Q: A phenylalanine lies among valines and other nonpolar side chains at this site on the regulator of nucleoside diphosphate kinase from Betaproteobacteria. The binder is a nanobody, numbered sequentially, like the target.

Target: MTDQDIRLITELDAARIRELGHRLPGRGESVGALAGLIDMVEQEAEIVPGAGIDPDVVTVNSTVSFRDEVTRSVHRVTVVYPHEMSVGKRRISVVSPVGRALLGSRAGGLAAVELPDGTHRMIRLLEIHYQPEAAGHFTR

Starting nanobody: EVQLQASGGGLVQAGGSLRLSCAASRSLLEFIYLGWYRQAPGKQRELVASINTRDTTNYPDSVKGRFAISRDNAENTVYLQMNSLKPEDTAVYYCNTEDMFDNSFWGQGTQVTVSS

This is the structural model for those sequences.
Amino acid sequence: MTDQDIRLITELDAARIRELGHRLPGRGESVGALAGLIDMVEQEAEIVPGAGIDPDVVTVNSTVSFRDEVTRSVHRVTVVYPHEMSVGKRRISVVSPVGRALLGSRAGGLAAVELPDGTHRMIRLLEIHYQPEAAGHFTR
Amino acid sequence: EVQLQASGGGLVQAGGSLRLSCAASRSLLEFIYLGWYRQAPGKQRELVASINTRDTTNYPDSVKGRFAISRDNAENTVYLQMNSLKPEDTAVYYCNTEDMFDNSFWGQGTQVTVSS
Repeated sequence: MTDQDIRLITELDAARIRELGHRLPGRGESVGALAGLIDMVEQEAEIVPGAGIDPDVVTVNSTVSFRDEVTRSVHRVTVVYPHEMSVGKRRISVVSPVGRALLGSRAGGLAAVELPDGTHRMIRLLEIHYQPEAAGHFTR
Repeated sequence: EVQLQASGGGLVQAGGSLRLSCAASRSLLEFIYLGWYRQAPGKQRELVASINTRDTTNYPDSVKGRFAISRDNAENTVYLQMNSLKPEDTAVYYCNTEDMFDNSFWGQGTQVTVSS
């Protein structure tokens, strides 16, 4: 595998992402985005136990900093499931364009954010400030 | 938080023109979608113009050729130029933006009234 192209997803995150497919009602782009995320988990990602995931990989509920390569702005966000999102607390949905790009990516790397119009915006993952698995929080 | 301030509405005779403005509190480059919507009494809100990050525009047939969306990134402002206005264009007009985190932001509406 090339480290930049293979996403690592925990068993718990994979299970929860599949469960989202059963719970979310269809809403245009959100339905397609969720289907794409599930497909990545099932066909492209390497699924690992939470205890075995490298601490520099983004998992759900990780808090990370990244740089938007278009605006040069640095963002600090927590990647969460859709029902937990909050603009004011900088909690972004894992099914959002940025959330999908971050999940399973490594600190220091580039990620391509697929926009609804089919274009891509590059972001650079700078740092993971908190990863539940690294903190021993395996059921978050 | 993103604040959007829509303005430029008013009363105009049929056949006239208006230009709506929507000032954003952040750089327009942070958004991946900019749009104008309208809602007449008793009707659902409908899209009237949108523009994406590549400046590709979209209009429904009801306004195509009469309305034009544009943006000024230096002023963080989105415009809707409305020409050849008809009484059926009477509505409250709203600007909307979306970012790459799936957040959607709406401005307060501005009333456009077209008299015959």

Where do they meet?

A: The nanobody's CDR3 lies against target F66, I92 and V98, CDR1 reaches L115 and R121, and CDR2 meets the loop carrying D117. Every structure and binding outcome here comes from prediction rather than measurement. Each trial mutates the parent sequence, the best design so far.

Q: The first trial is M100F+F101Y+D102G, in CDR3. M100 touches target F66, D68, V98, V113 and R121, F101 touches F66, I92 and V98, and D102 touches S96. What is the consequence for binding?

A: Reduced binding is predicted. No reliable pose emerges, and the three mutations cannot be judged separately.

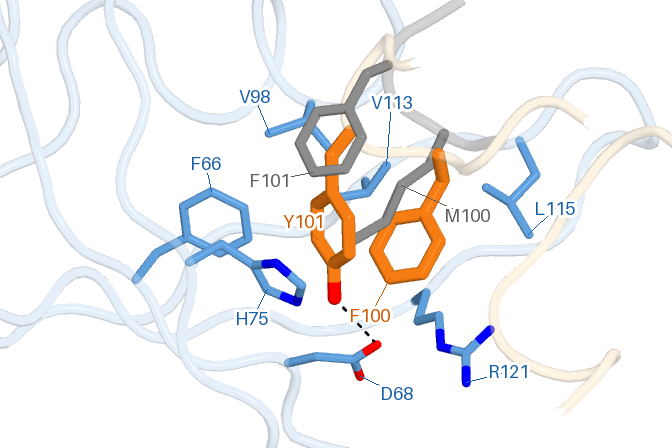
M100F and F101Y near target F66 and V98, with old side chains gray, new ones orange and target residues blue. Throughout, dashed lines are the polar contacts of just the one model drawn; a bond that most other predictions lack is treated as absent in the text.

Q: In E30A+F101I+N103D, E30 in CDR1 grazes target T71, S73 and R121, F101 sits as before, and N103 meets V87. Is the target held more firmly?

A: No, about as firmly in the prediction. I101 keeps F66 and V98 and trades I92 for V77, while D103 loses V87. M100 gains target I123 but loses its backbone hydrogen bond to V98. The changes may offset one another.

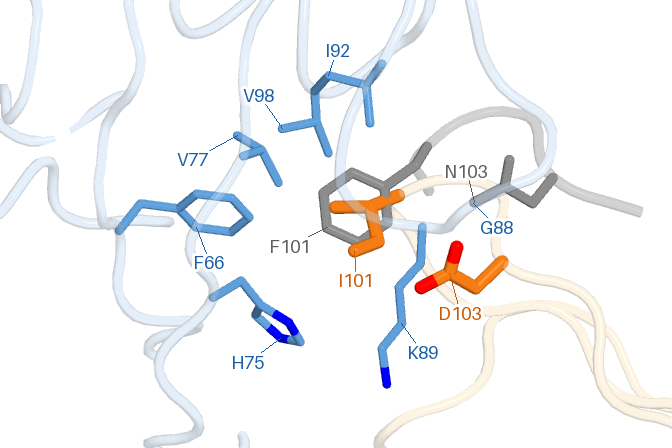
F101I and N103D with target F66, V77 and V98.

Q: Is M100V, replacing the methionine that spans target F66 to R121, a gain-of-binding variant?

A: No, it is predicted to lose binding. Its placement is uncertain; short, branched valine may lack the necessary reach.

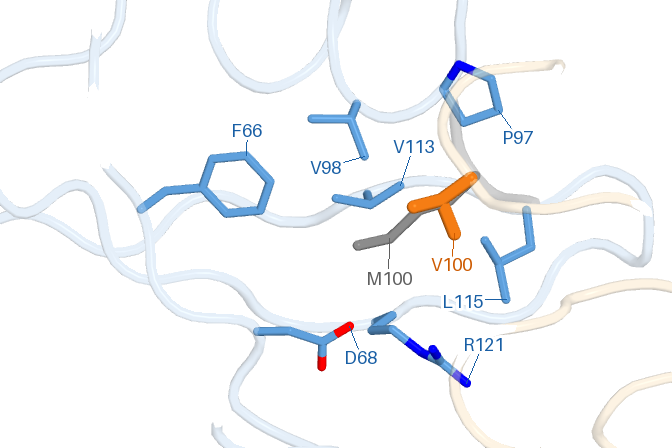
M100V with target F66, V98 and R121.

Q: Is E30S, at the glutamate skimming target T71, S73 and R121, worth pursuing?

A: Not for binding, which is predicted to be unchanged. Serine still brushes T71 and R121, so there is probably little to lose here.

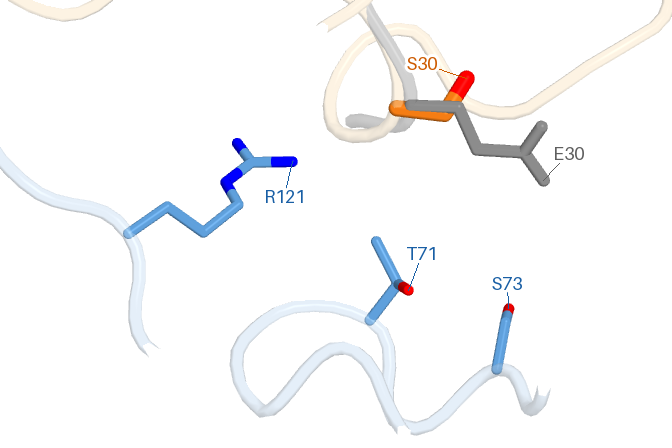
E30S with target T71, S73 and R121.

Q: True or false: D102S, replacing the aspartate against target S96, costs binding.

A: False; predicted binding is retained. Serine lightly touches S96 and P97, and binder M100 loses R121. The negative charge seems dispensable.

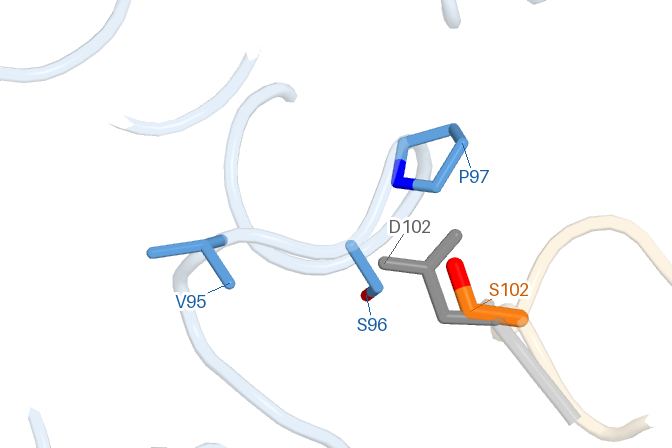
D102S with target S96 and P97.

Q: N52 in CDR2 just grazes target D117. Does N52D strengthen or weaken binding?

A: Neither; predicted binding stays about the same. The aspartate rests against D117, where closer contact may offset repulsion between like charges.

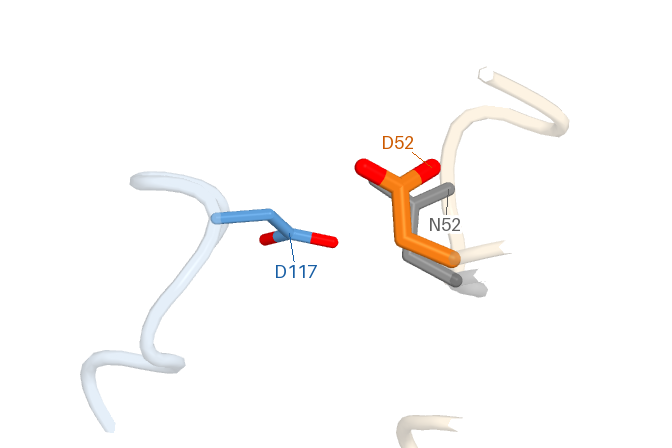
N52D with target D117.

Q: I32 in CDR1 lies against target L115 and P116. What does I32V do?

A: It enhances predicted binding and becomes the parent sequence. Valine keeps only L115. The smaller side chain may fit more comfortably, but the contacts don't explain the gain.

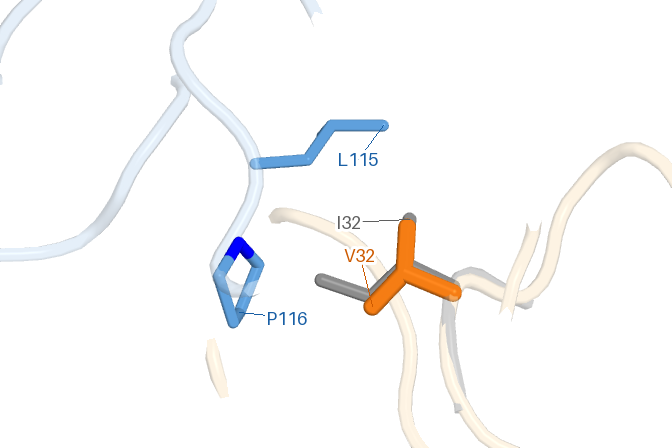
I32V with target L115 and P116.

Q: Binder N52 now rests on target D117. Does N52R hold the target more firmly?

A: No, less firmly by prediction, with no dependable pose. Arginine could complement D117's charge, but may be too large for a spot that accepts asparagine and aspartate.

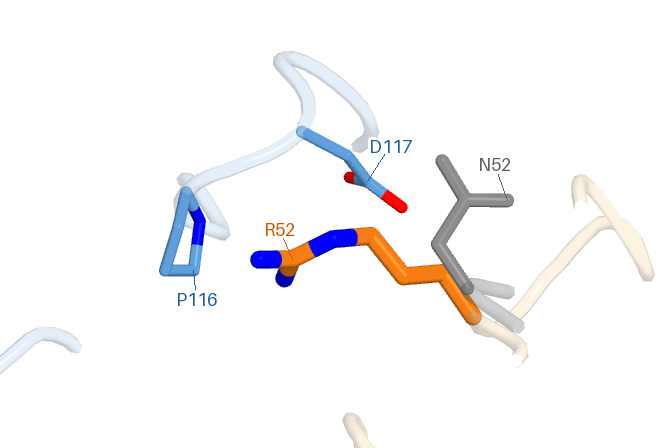
N52R with target P116 and D117.

Q: T53 in CDR2 hydrogen-bonds to target D117, including through its backbone. Does T53I gain binding?

A: No, it loses predicted binding. Isoleucine only skims L115, D117 and R121, and binder N52 loses D117, though V32 gains P116. The missing hydrogen bonds are the likely cause.

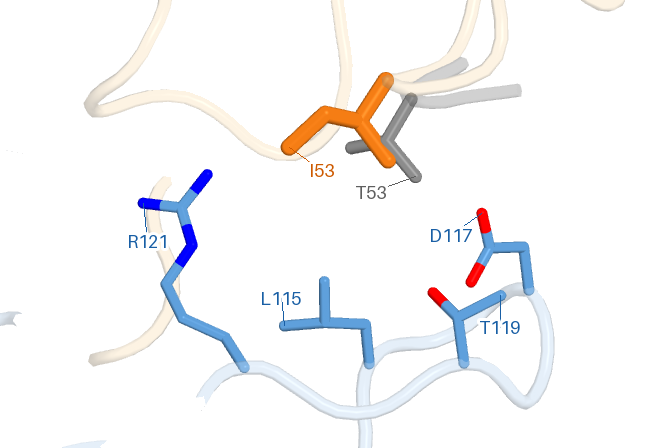
T53I with target L115, D117 and R121.

Q: Binder F101 now contacts target F66, H75, I92 and V98. Is F101M worth pursuing?

A: Yes, it is predicted to bind far better and is carried forward. Methionine touches the same residues, while binder M100 trades F66 for L115 and N52 loses D117. A flexible nonpolar chain may fit this patch better than a rigid ring.

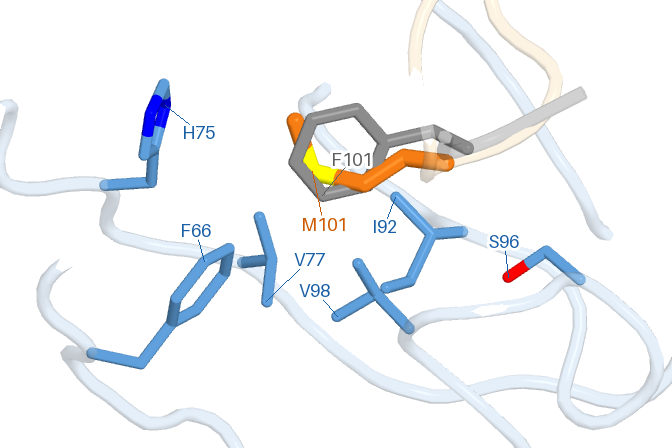
F101M with target F66, H75, I92 and V98.

Q: True or false: N103V, at the CDR3 asparagine against target V87, costs binding.

A: False; binding holds in the prediction. Valine also meets V87, so extra hydrophobicity apparently adds little here.

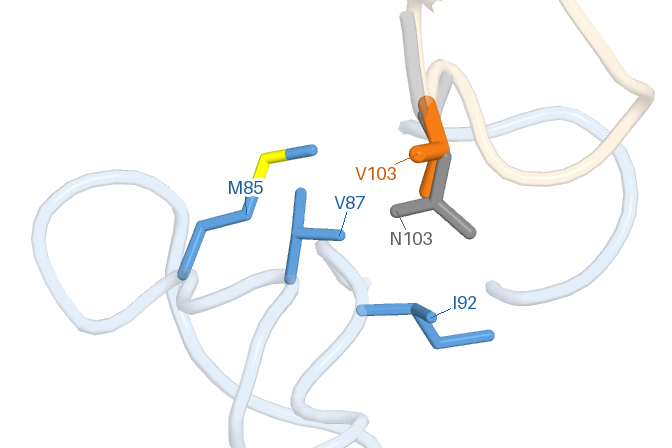
N103V with target V87 and I92.

Q: Binder E30 now leans on target T71 and hydrogen-bonds to S73. Does E30Q strengthen or weaken binding?

A: Neither, according to the prediction. Glutamine merely brushes T71, and binder R54 loses a contact with D117. The S73 bond seems to contribute little.

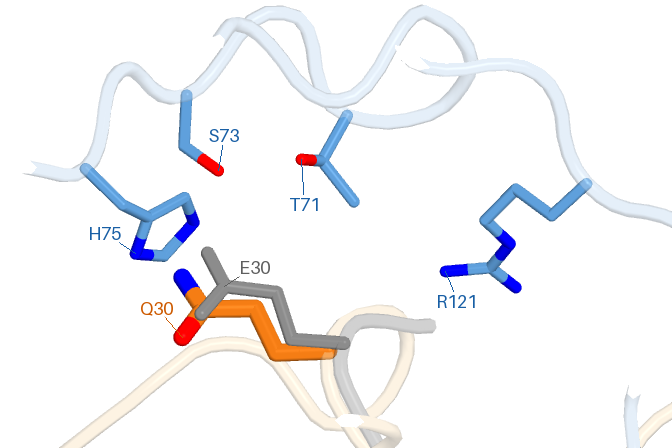
E30Q with target T71 and S73.

Q: In Y33I+M100Y+F105L, Y33 has no lasting target contact, M100 touches V98, V113, L115 and R121, and F105 meets V87. What happens?

A: Predicted binding is enhanced, making this the parent sequence. Y100 keeps the backbone bond to V98, contacts V98 and L115, and hydrogen-bonds to D68. Binder S27 and L29 gain T71, while E30 approaches the like-charged D68. I33 stays clear and L105 only grazes V87. The tyrosine is a plausible contributor, but this trial doesn't isolate it.

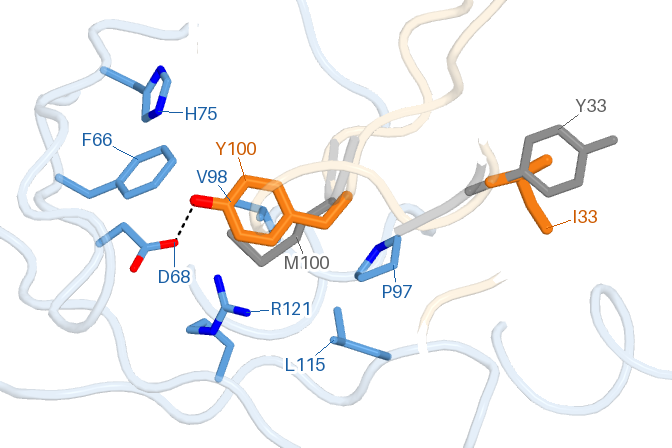
M100Y and Y33I with target D68, V98 and L115.

Q: Y100F removes the hydroxyl from the tyrosine bonded to target D68. Is the target bound more firmly?

A: No, far less firmly in the prediction. Phenylalanine keeps the V98 backbone bond and touches L115 and R121, but loses D68, and binder S27 and L29 leave T71. Since only the hydroxyl differs, its hydrogen bond probably anchors this arrangement.

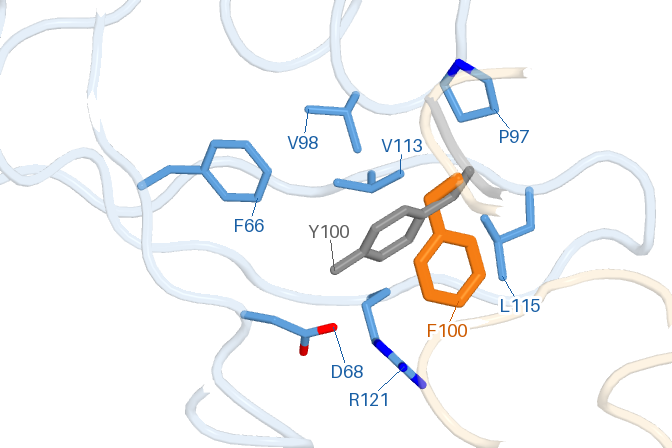
Y100F with target D68, V98 and L115.

Q: In E30P+Y100N+S104A, E30 hydrogen-bonds to target T71, S73 and H75, Y100 to D68 and V98, and S104 grazes V87. Does this gain binding?

A: No, a large loss is predicted, without a trustworthy pose. Asparagine may be too short to replace tyrosine, and proline could distort CDR1; their effects are inseparable.

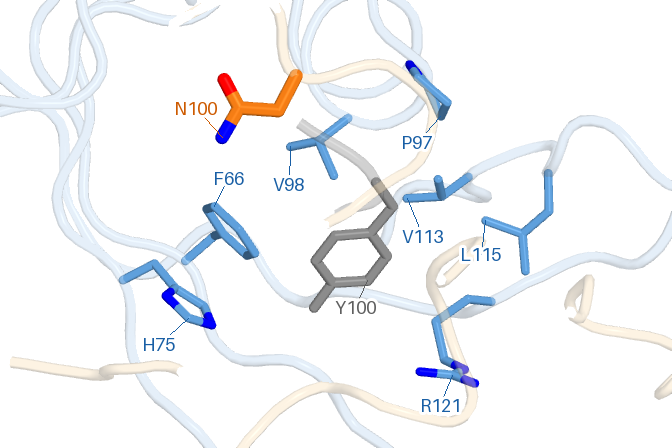
Y100N laid onto the earlier design's pose, with target F66, V98 and L115.

Q: Binder D102 still sits against target S96. Is D102F worth pursuing?

A: No, it is predicted to bind far worse and cannot be placed reliably. Since serine is tolerated, bulk is a likelier problem than lost charge.

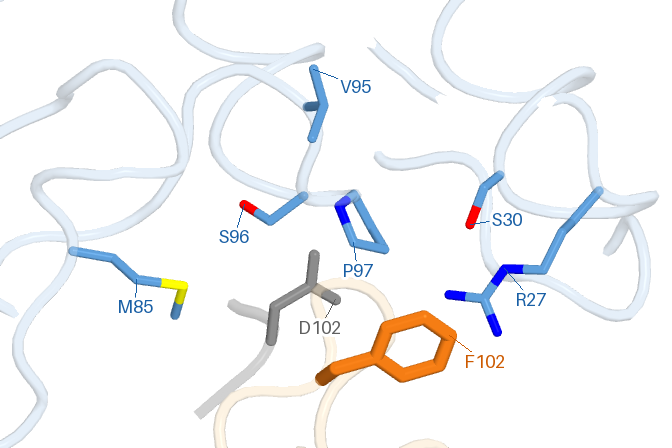
D102F laid onto the earlier design's pose, with target V95, S96 and P97.

Q: In R54K+Y100L+L105V, R54 hydrogen-bonds to target D117's backbone, Y100 bonds to D68 and V98, and L105 skims V87. True or false: this costs binding.

A: True, much predicted binding is lost. K54 touches D117 and T119 without the hydrogen bond, and V105 loses contact. L100 keeps V98 and L115 but misses D68, while binder S27 and L29 leave T71. That echoes Y100F, though the other mutations may contribute.

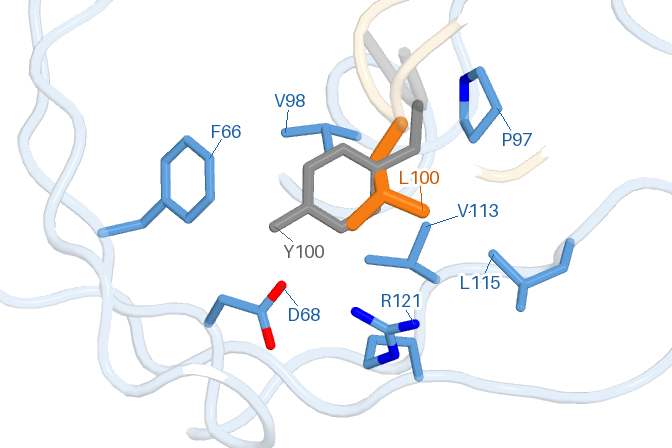
Y100L with target D68, V98 and L115.

Q: In V32L+T53R+M101R, V32 touches target P116, T53 bonds to D117, and M101 contacts F66, H75, I92 and V98. Stronger or weaker?

A: Far weaker in the prediction, with no credible pose. Putting a charge into the nonpolar patch, losing threonine's hydroxyl and enlarging position 32 could each contribute.

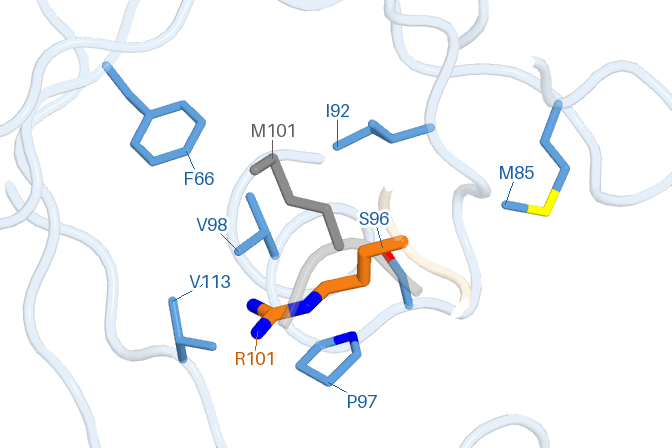
M101R laid onto the earlier design's pose, with target F66, I92 and V98.

Q: Which design is best overall?

A: The one carrying I32V+Y33I+M100Y+F101M+F105L. It is predicted to bind far better than the start, with moderate confidence in the modelled interface.

Final nanobody: EVQLQASGGGLVQAGGSLRLSCAASRSLLEFVILGWYRQAPGKQRELVASINTRDTTNYPDSVKGRFAISRDNAENTVYLQMNSLKPEDTAVYYCNTEDYMDNSLWGQGTQVTVSS

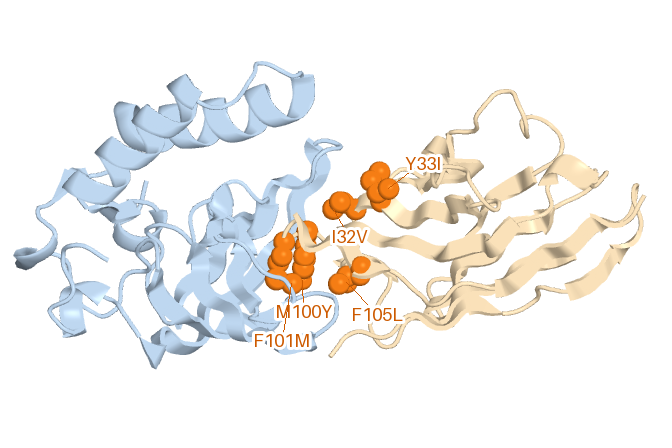
The final complex, with the target pale blue, the binder pale orange and side chains differing from the start as orange spheres.

Q: What does this target want from a binder?

A: The predictions favor an interface centered on CDR3. Binder position 100 suits tyrosine, whose hydroxyl reaches target D68 while its backbone pairs with V98. Position 101 suits flexible, nonpolar methionine against target F66, H75, I92 and V98. Alongside these, they favor valine at binder position 32 near target L115 and P116, and threonine at 53 to hydrogen-bond with D117.

Binder positions 30 and 103 tolerate some variation without predicted gain. The predictions argue against removing the tyrosine's hydroxyl, putting valine at 100 or isoleucine at 53, and placing bulky residues at 52 or 102, even when the charge looks complementary, as with arginine beside target D117.